Biochemist: The target is the plasmid stabilization system protein from Leptonema illini: MKRYKFGEHARQELILTTKGYRAISASLSRRFVKEFQATLSTIRQFPEIGVQSYGGAQKFHLDVFKYTIVYIVLDDIVHIVAVAPQRKKPGYWKDRLRNIHQ

The starting antibody Fv is: VH: QVQLVQSGAEVKKPGASVKVSCKASGYTLTDFDMHWVRQAPGQGLEWMGETANLIDLITYNEKFKGKATMTRDTSTSTAYMELSSLRSEDTAVYYCTIGDKSGVPLAYWGQGTLVTVSS VL: DIVMTQTPLSLSVTPGQPASISCRSSQSLLDSNGDSYLEWYLQKPGQSPKLLIYKASNRASGVPDRFSGSGSGTDFTLKISRVEAEDVGVYYCFQDLQLPFTFGQGTKLEIK

The predicted pose of the binder on its target:
Amino acid sequence: MKRYKFGEHARQELILTTKGYRAISASLSRRFVKEFQATLSTIRQFPEIGVQSYGGAQKFHLDVFKYTIVYIVLDDIVHIVAVAPQRKKPGYWKDRLRNIHQ
Amino acid sequence: QVQLVQSGAEVKKPGASVKVSCKASGYTLTDFDMHWVRQAPGQGLEWMGETANLIDLITYNEKFKGKATMTRDTSTSTAYMELSSLRSEDTAVYYCTIGDKSGVPLAYWGQGTLVTVSS
Amino acid sequence: DIVMTQTPLSLSVTPGQPASISCRSSQSLLDSNGDSYLEWYLQKPGQSPKLLIYKASNRASGVPDRFSGSGSGTDFTLKISRVEAEDVGVYYCFQDLQLPFTFGQGTKLEIK
């Protein structure tokens, strides 16, 4: 499996989403996190699996939860760019790529 | 095989602190939520709190806020719980426990650590 | 906090006879997906608790089929169809739907 890193914005999106589900129930929050981990594990094992997008980034959807992992592979590391709600404006994360290419 | 090994029994005086360790093997600490559960002598089980290890999000049972501090060291796969300002009422066995990969809670348990607080 | 109430708190059973333990929650344990977030644990003398049943009715790996769980919402039952000597200990129900997670008081099972 490839190593991975959260971008700071992606980490905050994951924390906020997790807290949002926790306010509904602990079990719902736990199901979201487990699906996120499983999806990330799949990306780390098969980094090319995502749909190609802007700037060399790729997108791969969670199955049950309506979220997308936006990631880019640089130097054999999976960089998580966004944990995006599927209904959010496409490409809202594009400016985050500048920080990763540095 | 998942295994949780806790630090040994402690005897403390009132007002002291104690730090219980829980070393995990057979899994990656960030893949699981760690829980702490206490059992006073002759009493039932009581949930103390949880660390969501992926994002280091800690949730305490309100009863133990200010008493317990949960921390971790991912480089050694070790979770810690520190109890401060110990009183005789804090005498108990303290367990670390984790859920399984499918999200079933408290699936694997440490052996327990007896903390005795006496003058 | 969700209060979990077990009955009876103690029971003594002749080997080979059935046993039944009730757990009632002060609030529904149903999640939006239709599952009840109720577990049963057994703590044998001198041991750590071990998971028996999860989500009200699912046996954990390695648990004998004489153990069964039933119920939904607020009322739950653990049944042992034929009690064996190795079944002695304290049984706890536990809810993991809402924080703080809570246990029942425990039911001590003894052999007559």

Structural biologist: All the structures and binding effects we discuss are computed, not measured.

Biochemist: Numbering each chain sequentially, what does the heavy-chain swap H:L57W do?

Structural biologist: This variant is expected to be a much weaker binder. H:Leu57, in CDR-H2, rests against target Lys19, whereas tryptophan leaves the complex without a reliable model. The bulky ring may not fit, and the starting design remains the parent.

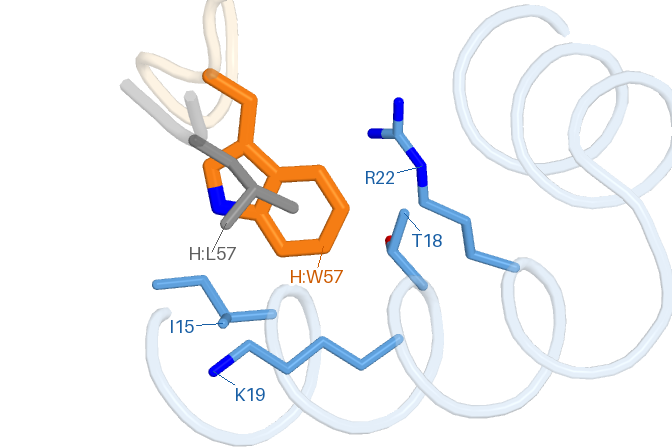
H:L57W near target Thr18, Lys19 and Arg22, with the old side chain gray, the new one orange and target residues blue. Throughout, dashed lines are the polar contacts of just the one model drawn; a bond that most other predictions lack is treated as absent in the text.

Biochemist: And L:N33R, in the light chain's CDR-L1?

Structural biologist: It is expected to reduce affinity sharply. L:Asn33 lies against target Arg31, and the variant cannot be placed with confidence. Repulsion between the two arginines is a plausible cause.

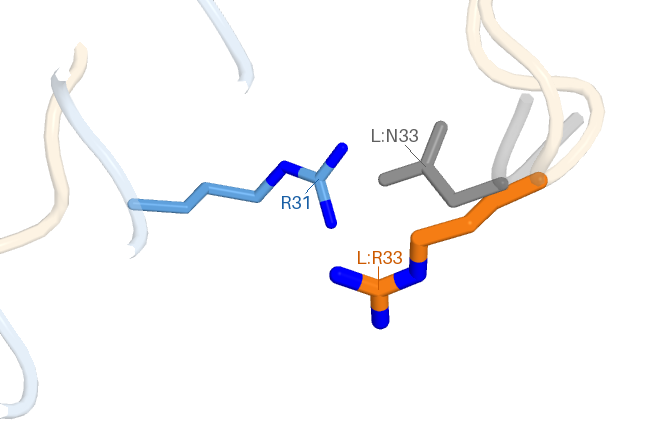
L:N33R laid onto the parent's pose, beside target Arg31.

Biochemist: What about L:D31S in the same loop?

Structural biologist: A much weaker binder is expected. L:Asp31 forms a hydrogen bond with target Ser27 and a salt bridge with target Arg31. The serine variant's binding geometry is uncertain, but a short, neutral side chain cannot supply that charge pairing.

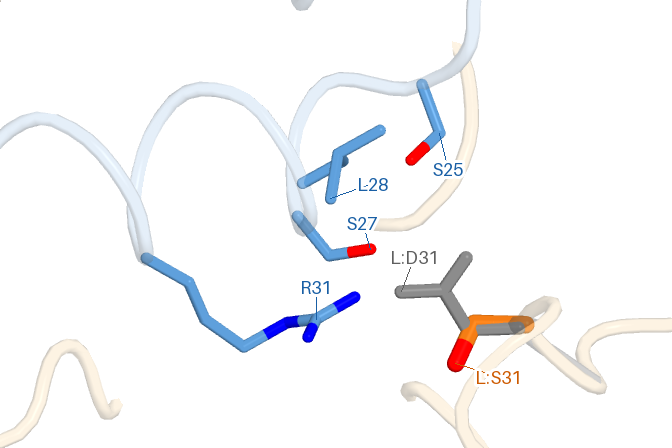
L:D31S overlaid on the parent's pose, with target Ser27 and Arg31.

Biochemist: The heavy chain has its own Asp31. How does H:D31L fare?

Structural biologist: That swap is expected to reduce affinity. H:Asp31, in CDR-H1, only grazes target Lys34 and Gln37, and no trustworthy arrangement emerges with leucine. Such faint contacts don't explain the loss.

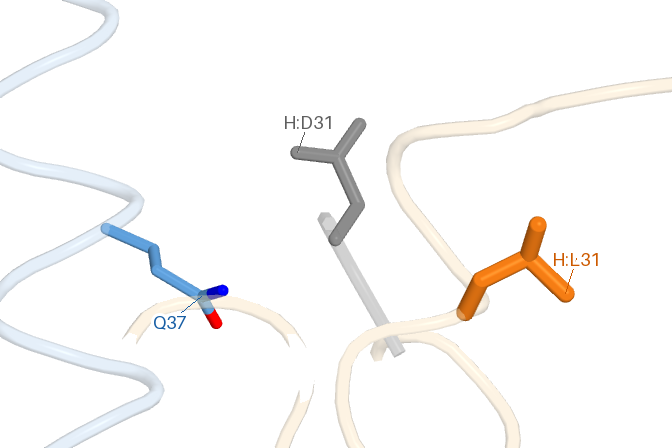
H:D31L superimposed on the parent's pose, near target Gln37.

Biochemist: What happens with L:L99D?

Structural biologist: It is expected to enhance affinity, and this variant becomes the parent. L:Leu99, in CDR-L3, packs against target Arg22. Aspartate keeps that contact and adds a salt bridge, while H:Thr59 shifts from hydrogen bonding with the arginine to simply lying against it. The gain probably comes from answering a positive charge that leucine cannot.

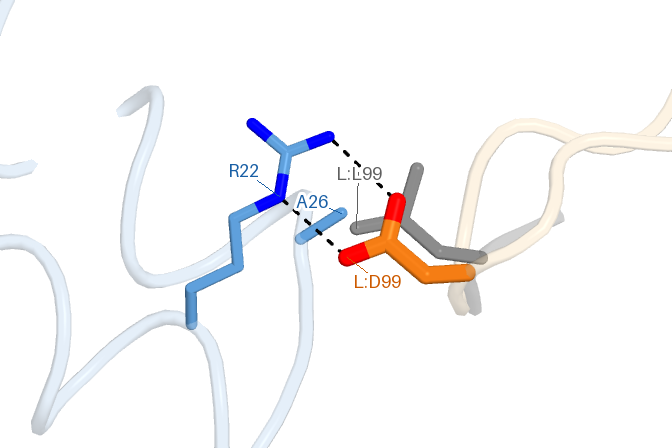
L:L99D with target Arg22 and Ala26.

Biochemist: Back in CDR-L1, what does L:D31Y give?

Structural biologist: The variant is expected to be a far weaker binder. Tyrosine leans on target Leu28 but gives up the aspartate's bonds to target Ser27 and Arg31. L:Gln98 also loses its hydrogen bond to the backbone of target Ile24. With both a small and a large neutral replacement faring badly, the negative charge looks important here.

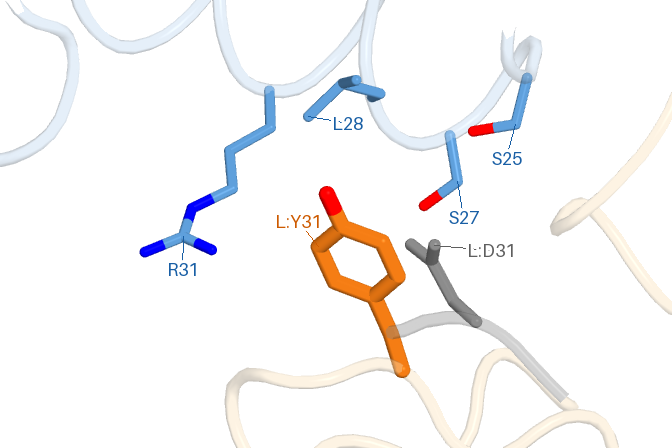
L:D31Y among target Ser27, Leu28 and Arg31.

Biochemist: And next door, L:S32E?

Structural biologist: Affinity is expected to stay about the same, so the swap is not kept. L:Ser32 hardly reaches target Arg31, while glutamate lies along it and forms a salt bridge. However, L:Asn33 loses its contact with that arginine, and L:Asp31 its hydrogen bond to target Ser27. The gains and losses may cancel.

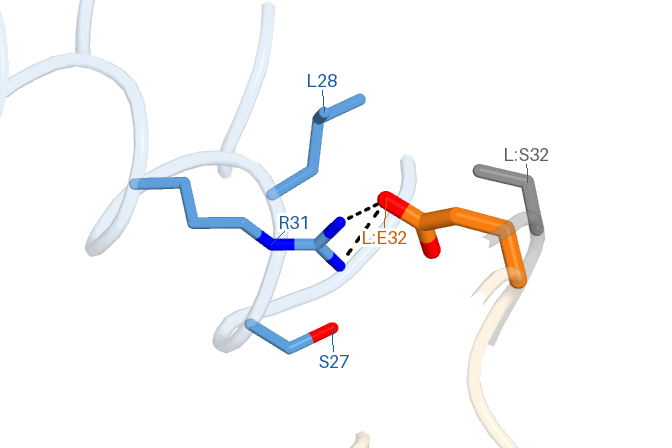
L:S32E with target Ser27, Leu28 and Arg31.

Biochemist: How does H:I55W compare with the parent?

Structural biologist: It is expected to be a weaker binder. H:Ile55, in CDR-H2, sits on the target's helical residues Leu14 and Ile15. Tryptophan keeps both and reaches target Val33, but H:Leu57 comes away from target Thr18. The larger ring may disturb its neighbors' fit on this hydrophobic patch.

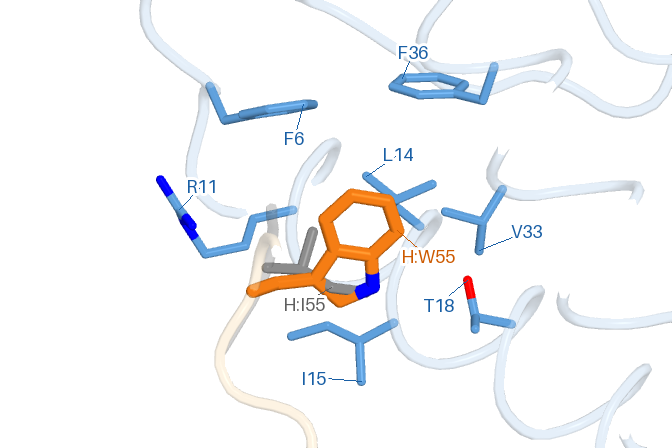
H:I55W with target Leu14, Ile15, Thr18 and Val33.

Biochemist: What does L:F101L do in CDR-L3?

Structural biologist: This swap is expected to enhance affinity greatly, and it joins L:L99D in the parent. L:Phe101 presses on target Ala26, whereas leucine only brushes target Ala26 and Arg30. The new bonds appear elsewhere: H:Glu50 forms a salt bridge with target Arg30, L:Tyr37 a hydrogen bond with target Arg31, and H:Asp31 a backbone hydrogen bond with target Lys34. Removing the ring may let both chains settle better against that helix, though no single bond can be credited.

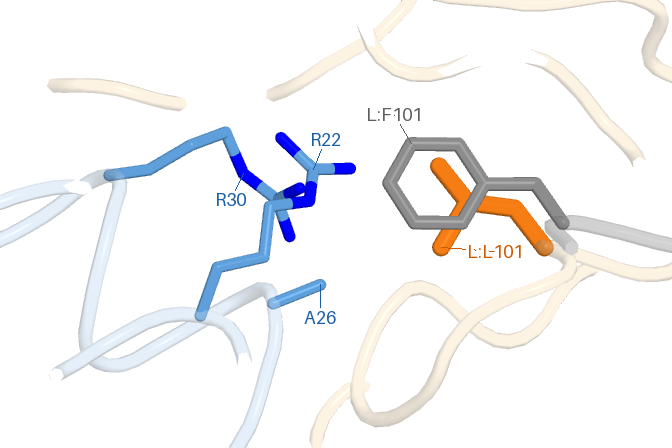
L:F101L with target Arg22, Ala26 and Arg30.

Biochemist: What about H:A52L?

Structural biologist: An equally strong binder, more or less, is expected, so alanine stays. H:Ala52, in CDR-H2, has no lasting contact with the target. Leucine reaches target Val33, but H:Ile55 loses touch with target Thr18, which looks like an even trade in packing.

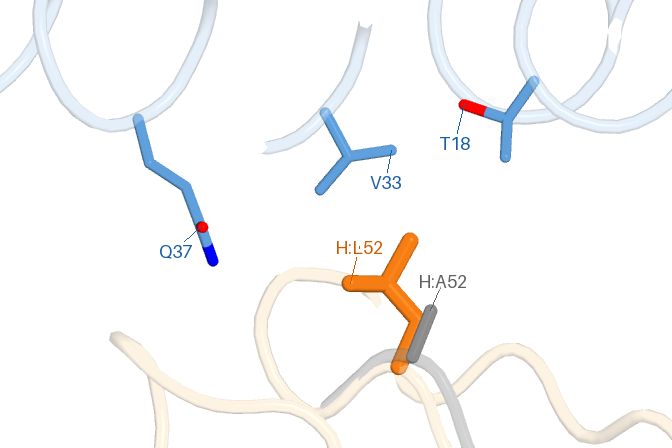
H:A52L near target Thr18, Val33 and Gln37.

Biochemist: How does L:N33D turn out?

Structural biologist: It is expected to leave affinity essentially unchanged and is not carried forward. Like asparagine, aspartate packs against target Arg31. It adds a salt bridge, and L:Ser32 gains a hydrogen bond to the same residue. The position tolerates an acid far better than arginine, but with L:Asp31 already pairing with target Arg31, another acid may add little.

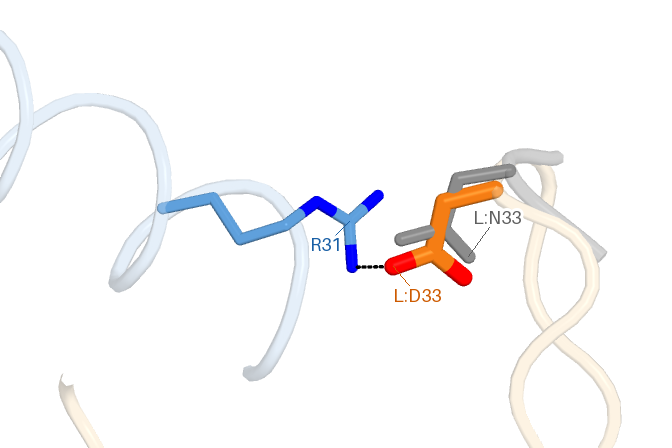
L:N33D beside target Arg31.

Biochemist: And L:D96S, in CDR-L3?

Structural biologist: The variant is expected to be a comparable binder, and the parent stands. L:Asp96 meets target Arg30 through packing, a salt bridge and a backbone hydrogen bond. Serine keeps the backbone bond and replaces the rest with another hydrogen bond, while H:Glu50 also loses its bridge to that arginine. Hydrogen bonding therefore seems sufficient at target Arg30, which cautions against attributing the effect of L:F101L to the H:Glu50 bridge.

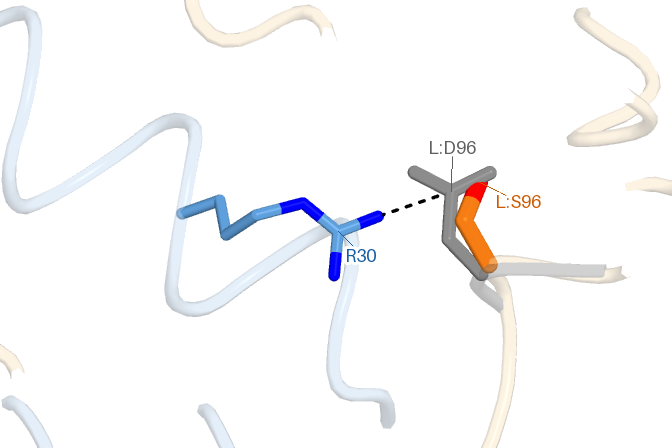
L:D96S beside target Arg30.

Biochemist: What happens with L:D99L, which restores the original residue?

Structural biologist: Reduced affinity is expected, so aspartate stays. Leucine touches target Arg22 and Ala26 but cannot make the salt bridge to Arg22. H:Thr59 regains its hydrogen bond to that arginine, the backbone bond to target Lys34 passes from H:Asp31 to H:Lys101, and H:Glu50 loses its bridge to target Arg30. The predictions thus prefer L:Asp99 with either phenylalanine or leucine at L:101.

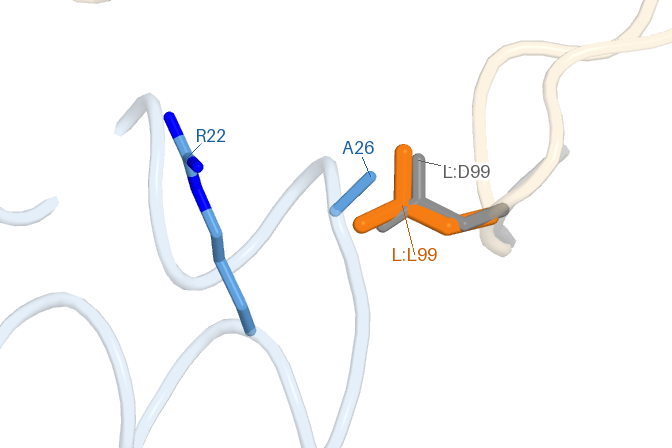
L:D99L with target Arg22 and Ala26.

Biochemist: What is the effect of H:L54I?

Structural biologist: No real change in affinity is expected, and leucine is retained. At this CDR-H2 position, both isomers nestle against target Phe6, Phe36 and Gln37. This largely aromatic surface apparently accepts either branching pattern.

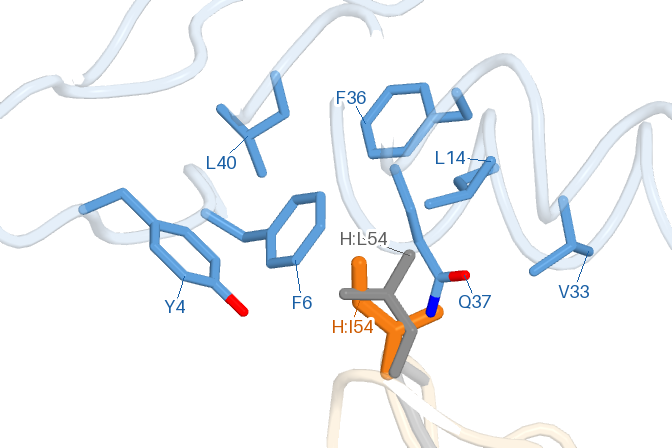
H:L54I with target Phe6, Phe36 and Gln37.

Biochemist: And H:K101Y, in CDR-H3?

Structural biologist: It is expected to be about as strong a binder as the parent, which stays in place. Lysine and tyrosine both just skim target Lys34, although H:Asp31 gains a backbone hydrogen bond to target Gln37. Either side chain is probably too peripheral to matter much.

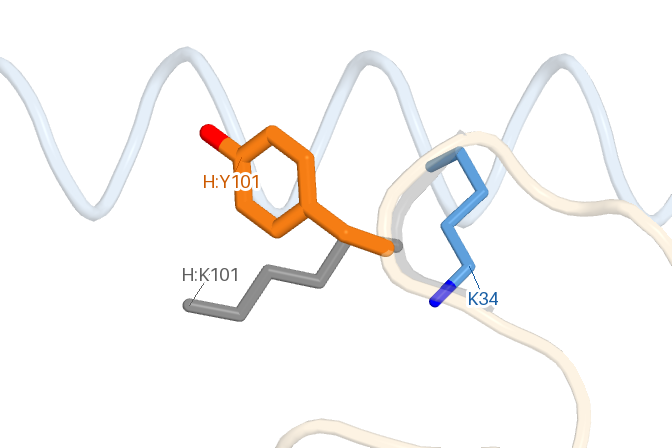
H:K101Y near target Lys34.

Biochemist: Which design comes out best overall?

Structural biologist: The one carrying L:L99D+L:F101L, which is expected to be a much stronger binder than the starting Fv and has a confidently modelled interface. Its sequence is: VH: QVQLVQSGAEVKKPGASVKVSCKASGYTLTDFDMHWVRQAPGQGLEWMGETANLIDLITYNEKFKGKATMTRDTSTSTAYMELSSLRSEDTAVYYCTIGDKSGVPLAYWGQGTLVTVSS VL: DIVMTQTPLSLSVTPGQPASISCRSSQSLLDSNGDSYLEWYLQKPGQSPKLLIYKASNRASGVPDRFSGSGSGTDFTLKISRVEAEDVGVYYCFQDLQDPLTFGQGTKLEIK

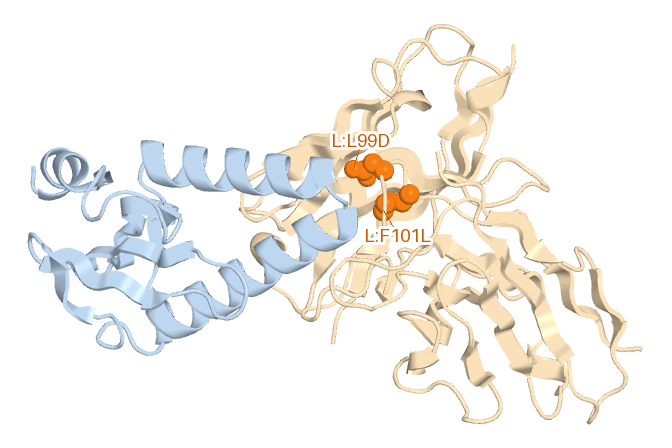
The final complex, with the target pale blue, the binder pale orange and the side chains of L:L99D+L:F101L as orange spheres.

Biochemist: So what does this target want from a binder?

Structural biologist: The predictions favor well-placed acids facing its helical arginines: L:Asp31 at target Arg31, and L:Asp99, alongside H:Glu50, at target Arg22. Target Arg30 is less demanding, accepting aspartate or serine at L:96. They also favor leucine over phenylalanine at L:101, even though it touches the target less.

In CDR-H2, they favor medium-sized aliphatic side chains: leucine or isoleucine at H:54 against target Phe6 and Phe36, H:Ile55 against target Leu14 and Ile15, and H:Leu57 against target Thr18 and Lys19.

They argue against tryptophan at H:55 or H:57, arginine at L:33, serine or tyrosine at L:31, and leucine at H:31. Extra acids around target Arg31, or leucine at H:52, create new contacts without a predicted gain in affinity.